Side-chain choices in a minibinder against a PqqD family protein

The site on this PqqD family protein from Sphingomicrobium posed a mixed chemical problem. It presented a strand with backbone groups available for hydrogen bonding, flanked by nonpolar side chains and several acidic ones. A binder had to cover the greasy surfaces while giving any polar group it buried a partner in place of water. All structures and binding effects described here were inferred by computation, not observed.

The target sequence was: MAKAPLNLTPDTRIRQNQAVPTGRVDGELMALDPKAGEVFGLDPIATIVWDRIGSGTTIAALVEAITQSHDVAPDQCLADILPFLEQAVAAGLVVVEP

The starting minibinder, 67 residues long, was: QSSINIPGLEIRPYGFSSARREDVREVIFGIRDMLKNDKSLSEYDREQLERILEELEFVAKLFGIPV

Predicted starting complex, target first:
């Protein structure tokens, strides 16, 4: 029986979890995990991705927005950000919407 | 040139890291100690550390981390 864990596709809609307290240090995002009390740090690229997620986007639209402002091919961008998105959803920083 | 290694902050591939609240405290205390005692800091590095410390202290207050 297949477990159907998080399966992010370009059509998946995601948003920032607005319940997570955040702040910036040297331009990089820090976030407080409300469940475990851990502190997460995002490097400059991850911070850009997180900012562009905003209050909601599809992953396809997120990739398009990033590739418009950064010199990277869309397929490469998607491959680069998917592992971050999976970790961010698992950590509660990013929410998958129906 | 603003690359400063902050002890206690675990870095993972592609920009995701995690730390405990105590690790955040240790970073703040470490930066305070560097500013007080490290005579090798250039004026530029000192200014960057001071800005980073101010920002980090604000974040710690927001997160309820006593420092």
């Amino acid at each position: 029986m297949a477990k159907a864990p998080l399966n992010l596709t370009p059509d998946t809609r995601i948003r920032q979890n607005q319940a997570v307290p955040t702040g910036r240090v040297d331009g990089e995002l820090m976030a407080l995990d409300p469940k475990a009390g851990e502190v997460f740090g995002l490097d400059p690229i991850a911070t850009i991705v997180w900012d562009r997620i905003g209050s909601g986007t599809t992953i396809a639209a997120l990739v398009e927005a990033i590739t418009q402002s950064h010199d990277v091919a869309p397929d490469q961008c998607l491959a680069d950000i998917l592992p971050f998105l999976e970790q961010a959803v698992a950590a509660g920083l990013v929410v998958v919407e129906p | 040139q603003s690359s400063i290694n902050i002890p206690g902050l675990e870095i993972r591939p592609y920009g995701f890291s995690s730390a405990r609240r105590e690790d955040v405290r240790e970073v703040i205390f470490g930066i305070r100690d560097m500013l007080k005692n490290d005579k090798s800091l250039s004026e530029y590095d000192r200014e960057q550390l001071e800005r980073i410390l101010e920002e980090l202290e604000f974040v710690a207050k927001l997160f309820g981390i006593p420092v």

In the starting model, the binder's second strand paired with the target through backbone hydrogen bonds, from binder Gly15, Ser17 and Ala19 to target Asp43, Gly41 and Val39, respectively. Binder Phe16 lay in a nonpolar patch around target Phe40 and Phe84, and the binder's second helix crossed target Val25, Asp26 and Met30. Every mutation was in the binder, and each trial was built on and compared with the current lead, the best design up to that point.

Given Glu55→Gly, the variant in the first trial was expected to bind better than the starting design. Glu55, in the second helix, had rested on target Val25 and hydrogen-bonded to the backbone of Asp26, whereas glycine only grazed Val25 and Met30. The binder shifted: its Arg51 traded a salt bridge with target Asp26 for one with Glu28, and its Arg21 gained a backbone hydrogen bond to target Gly37. Binder Tyr14 and Val24 lost their packing on target Phe84 and Val39, respectively. Removing an acidic side chain near an acidic surface probably allowed a better overall seating. This variant became the current lead.

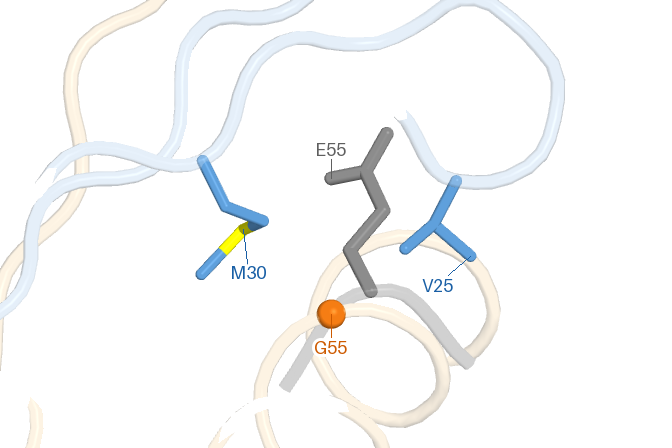
Glu55→Gly near target Val25 and Met30, with the old binder laid onto the new pose, the old side chain gray, the new one orange and target residues blue. Throughout, dashed lines are the polar contacts of just the one model drawn; the discussion ignores those that don't recur across predictions.

The predicted effect of Val24→Met + Glu54→Asn + Leu62→Asp in the second trial was a large reduction in binding. Val24, in the first helix, had brushed target Val39, while in the second helix Glu54 lay against target Val25 and Leu62 just reached target Leu32. The variant could not be placed reliably, so its contacts were unknown. A carboxylate near the nonpolar Leu32 may have been costly, but no single mutation could be blamed.

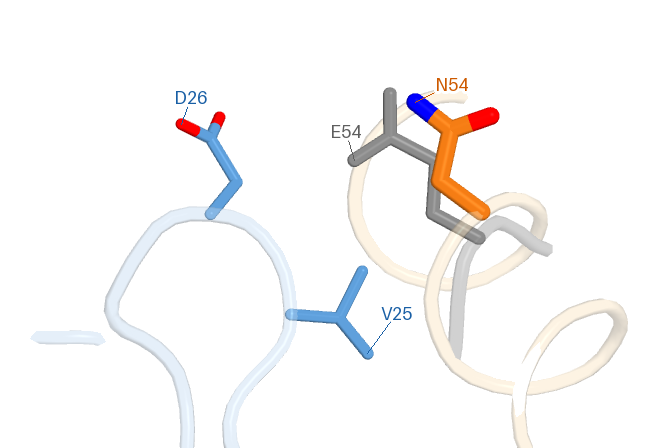
Glu54→Asn beside target Val25 and Asp26, with the variant laid onto the earlier design's pose.

Taken on its own, Arg21→Gln in the third trial appeared neutral for predicted binding. Both residues, at the start of the first helix, made the same backbone hydrogen bond with target Gly37. That bond needs no particular side chain, which probably explained why the positive charge was dispensable. The current lead kept arginine.

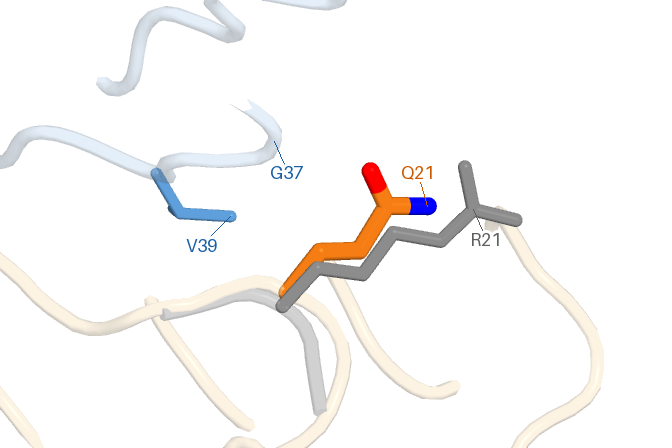
Arg21→Gln with target Gly37 and Val39.

With Ser18→Phe, the fourth trial was expected to fall far short of the current lead in binding. Ser18 had sat against target Phe40, between two binder residues that held the strands together. No dependable bound arrangement emerged for the variant. Although an aromatic neighbor might seem to suit phenylalanine, the ring probably lacked room so close to the paired backbones.

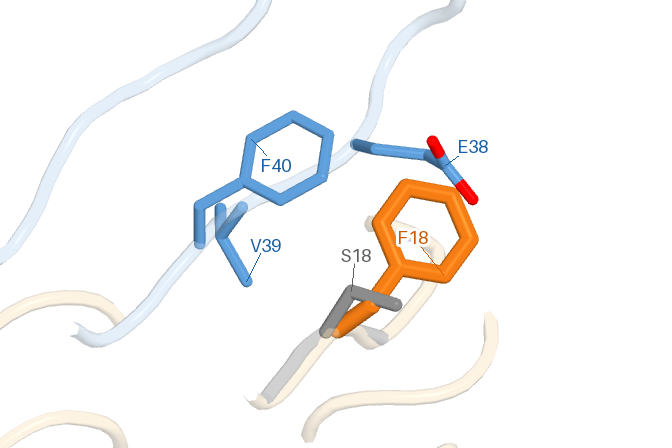
Ser18→Phe near target Glu38, Val39 and Phe40, with the variant superimposed on the earlier design's pose.

In the fifth trial, the computed effect of Glu54→Lys on binding was an improvement. Glu54 had touched target Val25 but also held its negative charge close to target Asp26. Lysine formed a salt bridge with that same aspartate, so the likely explanation was that a repulsion had become an attraction. The mutation was carried forward.

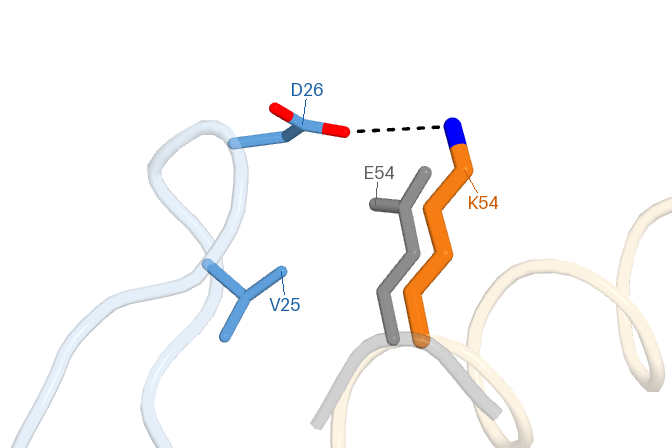
Glu54→Lys with target Val25 and Asp26.

Taken together, Arg20→Gln + Val59→Thr + Leu62→Phe in the sixth trial were predicted to disfavor binding strongly. Arg20, in the second strand, had skimmed target Ala36, Gly37 and Glu38. In the second helix, Val59 had rested on target Val39, and Leu62 had lightly touched target Leu32. The variant had no trustworthy pose. Threonine may have made a nonpolar contact too polar, phenylalanine may have crowded its neighbors, or the lost charge may have mattered, and the trial could not separate these possibilities.

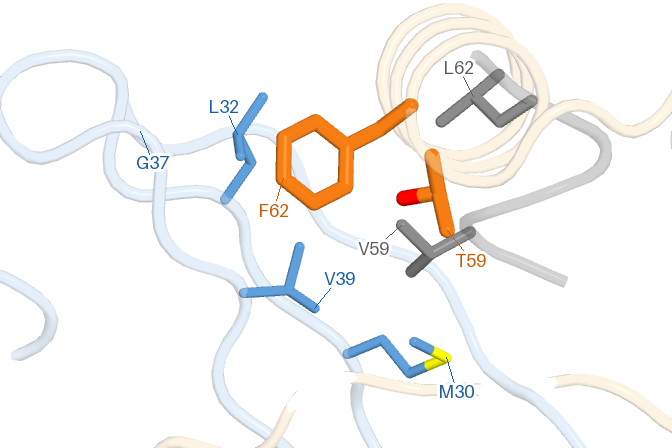
Val59→Thr + Leu62→Phe with target Met30, Leu32, Gly37 and Val39.

Given Ala19→Val, the seventh variant was expected to bind less well than the current lead. Valine preserved the backbone hydrogen bond to target Val39, and binder Ser17 even gained a hydrogen bond to the backbone of target Gly41. The contacts therefore did not explain the loss. Valine usually suits a strand, but its branched side chain may have been too bulky here.

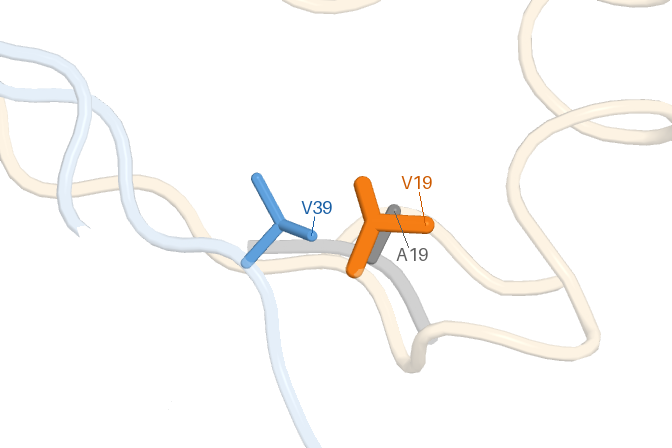
Ala19→Val beside target Val39.

The modelled effect of Arg12→Ser + Arg21→Leu + Leu56→Phe in the eighth trial was better binding. In the first strand, Ser12 hydrogen-bonded to target Gln87, which arginine had only leaned against. Leu21 kept the backbone bond to target Gly37 and added nonpolar contact with Val39. In the second helix, Phe56 settled against target Val39, where leucine had scarcely reached it or Met30. Binder Tyr14 also regained contact with target Phe84. Better burial of Val39 and the new hydrogen bond were both plausible contributors, but the credit belonged to the set, and all three mutations entered the current lead.

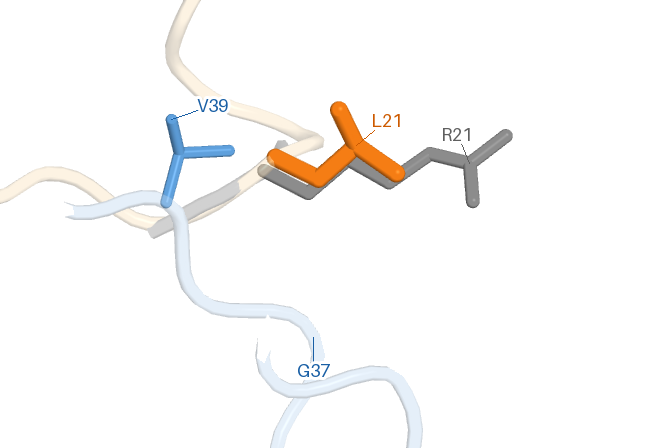
Arg21→Leu with target Gly37 and Val39.

By itself, Ala19→Asp in the ninth trial was predicted to weaken binding severely. Alanine had paired with the backbone of target Val39, whereas the aspartate variant found no reliable placement. A larger, charged side chain was probably hard to accommodate where the strands met, and the nearby target Glu38 may have added repulsion.

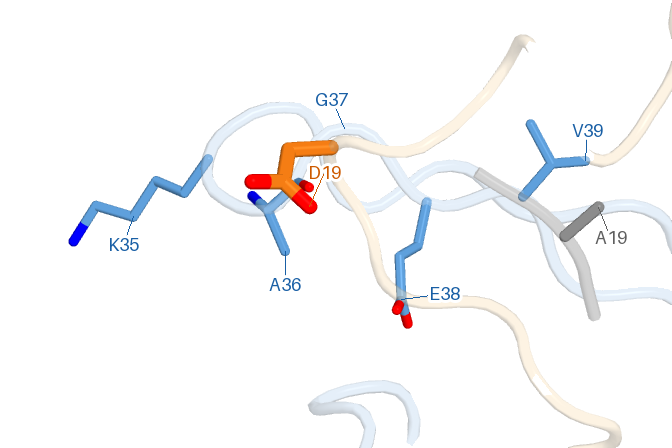
Ala19→Asp near target Lys35 through Val39, with the variant laid onto the earlier design's pose.

With Arg51→Lys, the tenth trial was expected to trail the current lead in binding. From the second helix, arginine had formed a salt bridge with target Glu28 while lying against both Glu28 and Pro44. Lysine retained the interactions with Glu28 but lost Pro44. This suggested that the reach and broad guanidinium group of arginine contributed something beyond charge.

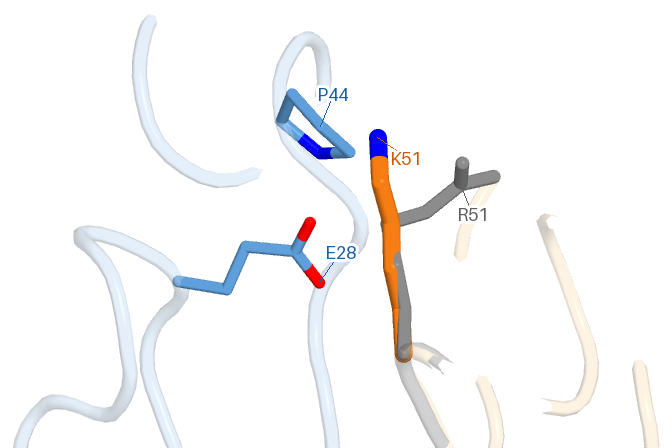
Arg51→Lys with target Glu28 and Pro44.

In the eleventh trial, the predicted effect of Phe16→His was a reduction in binding. Phenylalanine had reached from the second strand to target Phe40, Leu42, Phe84, Gln87, Ala88, Ala91 and Leu93. Histidine kept only the packing against Leu42 and formed a hydrogen bond to Gln87. That polar interaction apparently did not repay the loss of so much nonpolar contact.

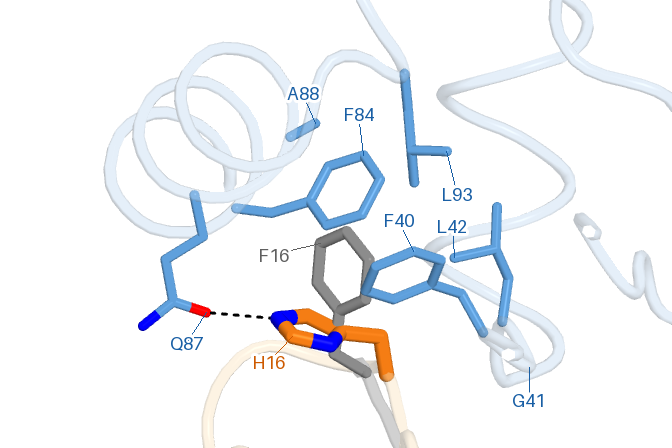
Phe16→His among target Phe40, Leu42, Phe84, Gln87, Ala88 and Leu93.

Considered alone, Ala19→Arg in the twelfth trial appeared highly unfavorable to computed binding. No credible pose remained in which to assess the backbone bond to target Val39. Since valine, aspartate and arginine had all done worse than alanine, the simplest inference was that space was tight and that charge of either sign compounded the problem.

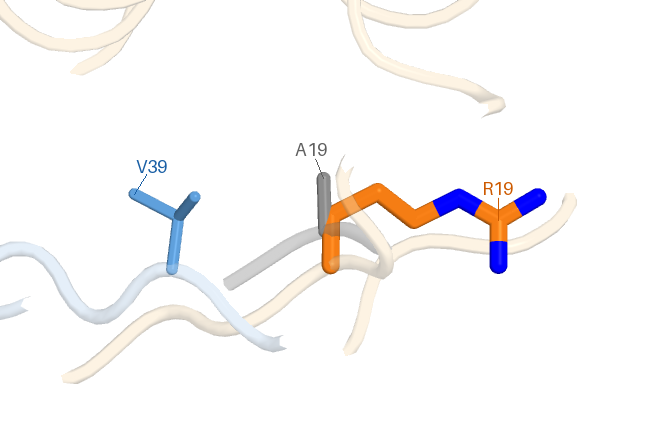
Ala19→Arg beside target Val39.

Given Phe16→Ile, the thirteenth variant was expected to surpass the current lead in binding. Isoleucine stayed against target Phe40, Phe84, Gln87 and Ala88 but gave up Leu42, Ala91 and Leu93, so the contacts alone did not account for the gain. Unlike histidine, it kept the position fully nonpolar, and its branched shape may have suited the strand and the patch better than a flat ring. Ile16 was carried forward.

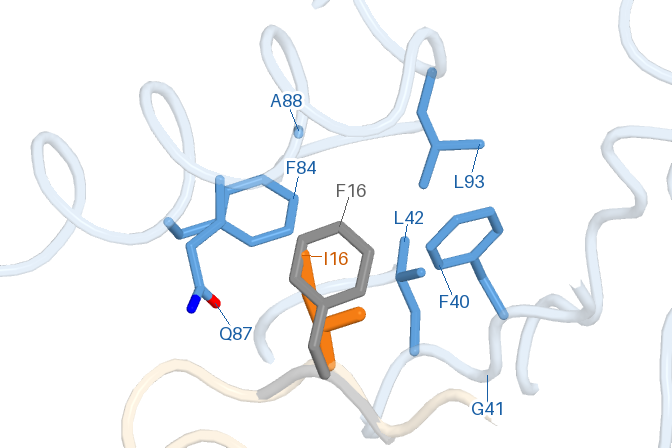
Phe16→Ile among target Phe40, Leu42, Phe84, Gln87, Ala88 and Leu93.

The effect of Tyr14→His on predicted binding in the fourteenth trial was neutral. From the loop before the second strand, either ring lay against target Pro83, Phe84 and Gln87. This position seemed more tolerant of a polar ring than position 16 had been. With no clear advantage to the change, the current lead kept tyrosine.

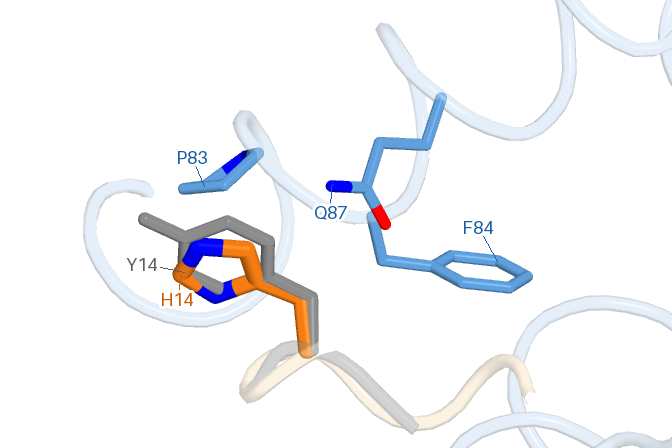
Tyr14→His with target Pro83, Phe84 and Gln87.

Taken on its own, Ser12→Gln in the fifteenth trial was predicted to disfavor binding. Glutamine still hydrogen-bonded to target Gln87 and added packing against it, so the contacts offered no explanation. One possibility was that a long, flexible side chain cost more to hold in place than serine did for a similar bond.

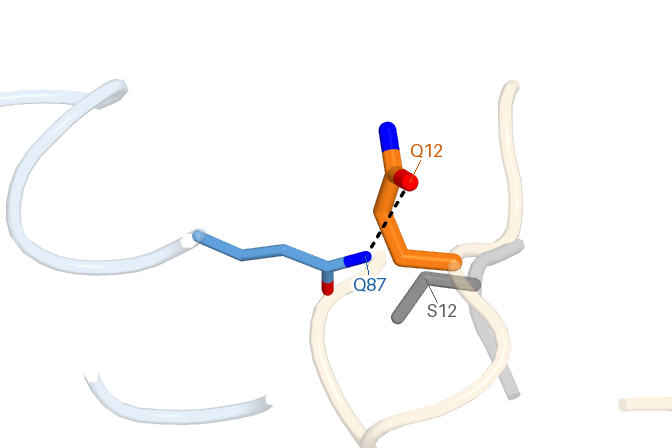
Ser12→Gln beside target Gln87.

With Ser12→His + Tyr14→Ser + Gly15→Gln, the sixteenth variant was expected to bind far less well than the current lead. His12 touched target Gln87 without serine's hydrogen bond, and Ser14 retained target Pro83 and Phe84 but lost Gln87. Gln15 kept the backbone bond to target Asp43 and also pressed against that residue, while binder Ile16 lost contact with target Ala88. The changes suggested a loosened hold on the target helix, although the share of each mutation remained unknown.

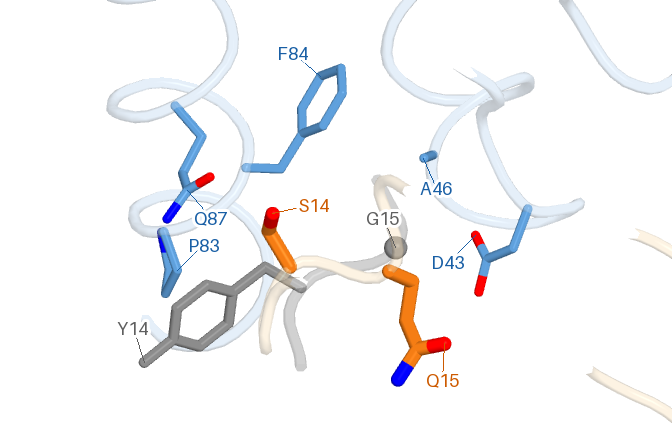
Tyr14→Ser + Gly15→Gln with target Asp43, Ala46, Pro83, Phe84 and Gln87.

Judged against the current lead, the computed effect of Val59→Ile on binding in the seventeenth trial was neutral. Isoleucine maintained contact with target Val39 and extended to Met30. There was apparently room for a slightly larger nonpolar side chain but little to gain from it, and valine stayed.

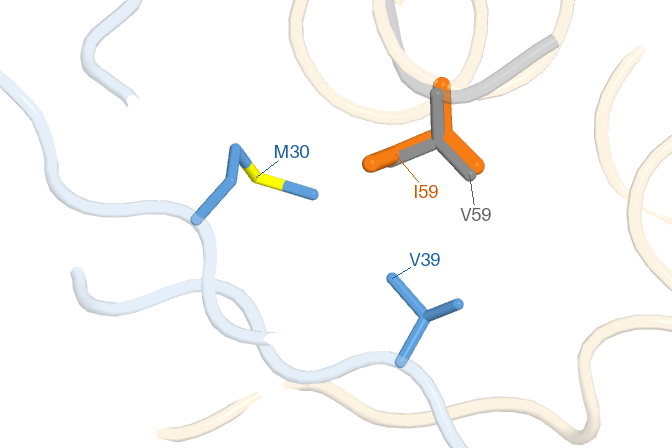
Val59→Ile with target Met30 and Val39.

On its own, Gly55→Asp in the eighteenth trial appeared to weaken modelled binding. Glycine had made only glancing contact with target Val25 and Met30. Aspartate lay against Met30 but brought its negative charge close to target Glu28. Both acidic residues tried here thus ranked below glycine, consistent with repulsion from this acidic region, although a need for small size could not be excluded.

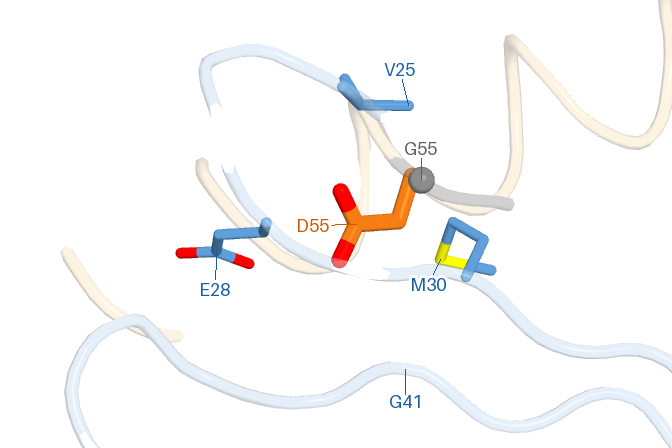
Gly55→Asp with target Val25, Glu28, Met30 and Gly41.

The best design overall came from the thirteenth trial and carried Arg12→Ser + Phe16→Ile + Arg21→Leu + Glu54→Lys + Glu55→Gly + Leu56→Phe. It was predicted to bind far better than the starting design, and its interface was modelled with confidence.

Its sequence was: QSSINIPGLEISPYGISSARLEDVREVIFGIRDMLKNDKSLSEYDREQLERILKGFEFVAKLFGIPV

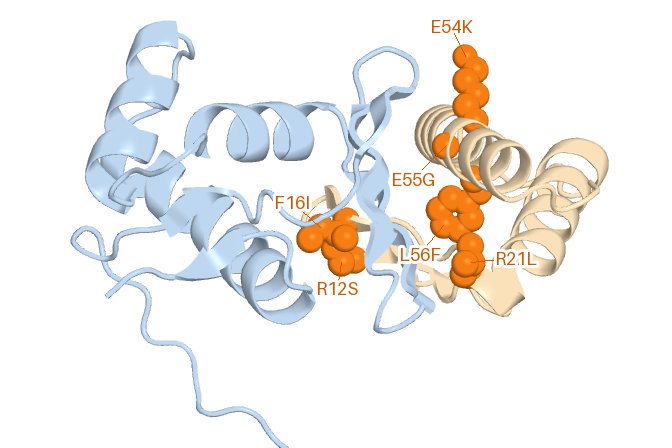
The whole final complex, with the target pale blue, the binder pale orange and the side chains that differ from the start as orange spheres.

The predictions favored a binder built around backbone pairing with target Gly37, Val39, Gly41 and Asp43, supplied by binder Leu21, Ala19, Ser17 and Gly15. Along that strand they preferred small residues at binder positions 18 and 19, and a nonpolar one at 16 facing target Phe40 and Phe84, where isoleucine was the best tried. Against the target helix, serine did better than glutamine as a partner for Gln87 at binder position 12, and either tyrosine or histidine served at 14. Binder Leu21 and Val59 covered target Val39, with isoleucine equally acceptable at 59. Binder Phe58 lay on target Gly23 and Val25, and binder Phe63 on target Leu32, though neither was varied.

Toward the acidic part of the site, the predictions favored positive charge, with binder Arg51 paired to target Glu28, binder Lys54 paired to target Asp26, and glycine at binder position 55. They argued against acidic side chains at binder positions 54 and 55, a polar ring at 16, a bulky ring at 18, and added bulk or charge at 19.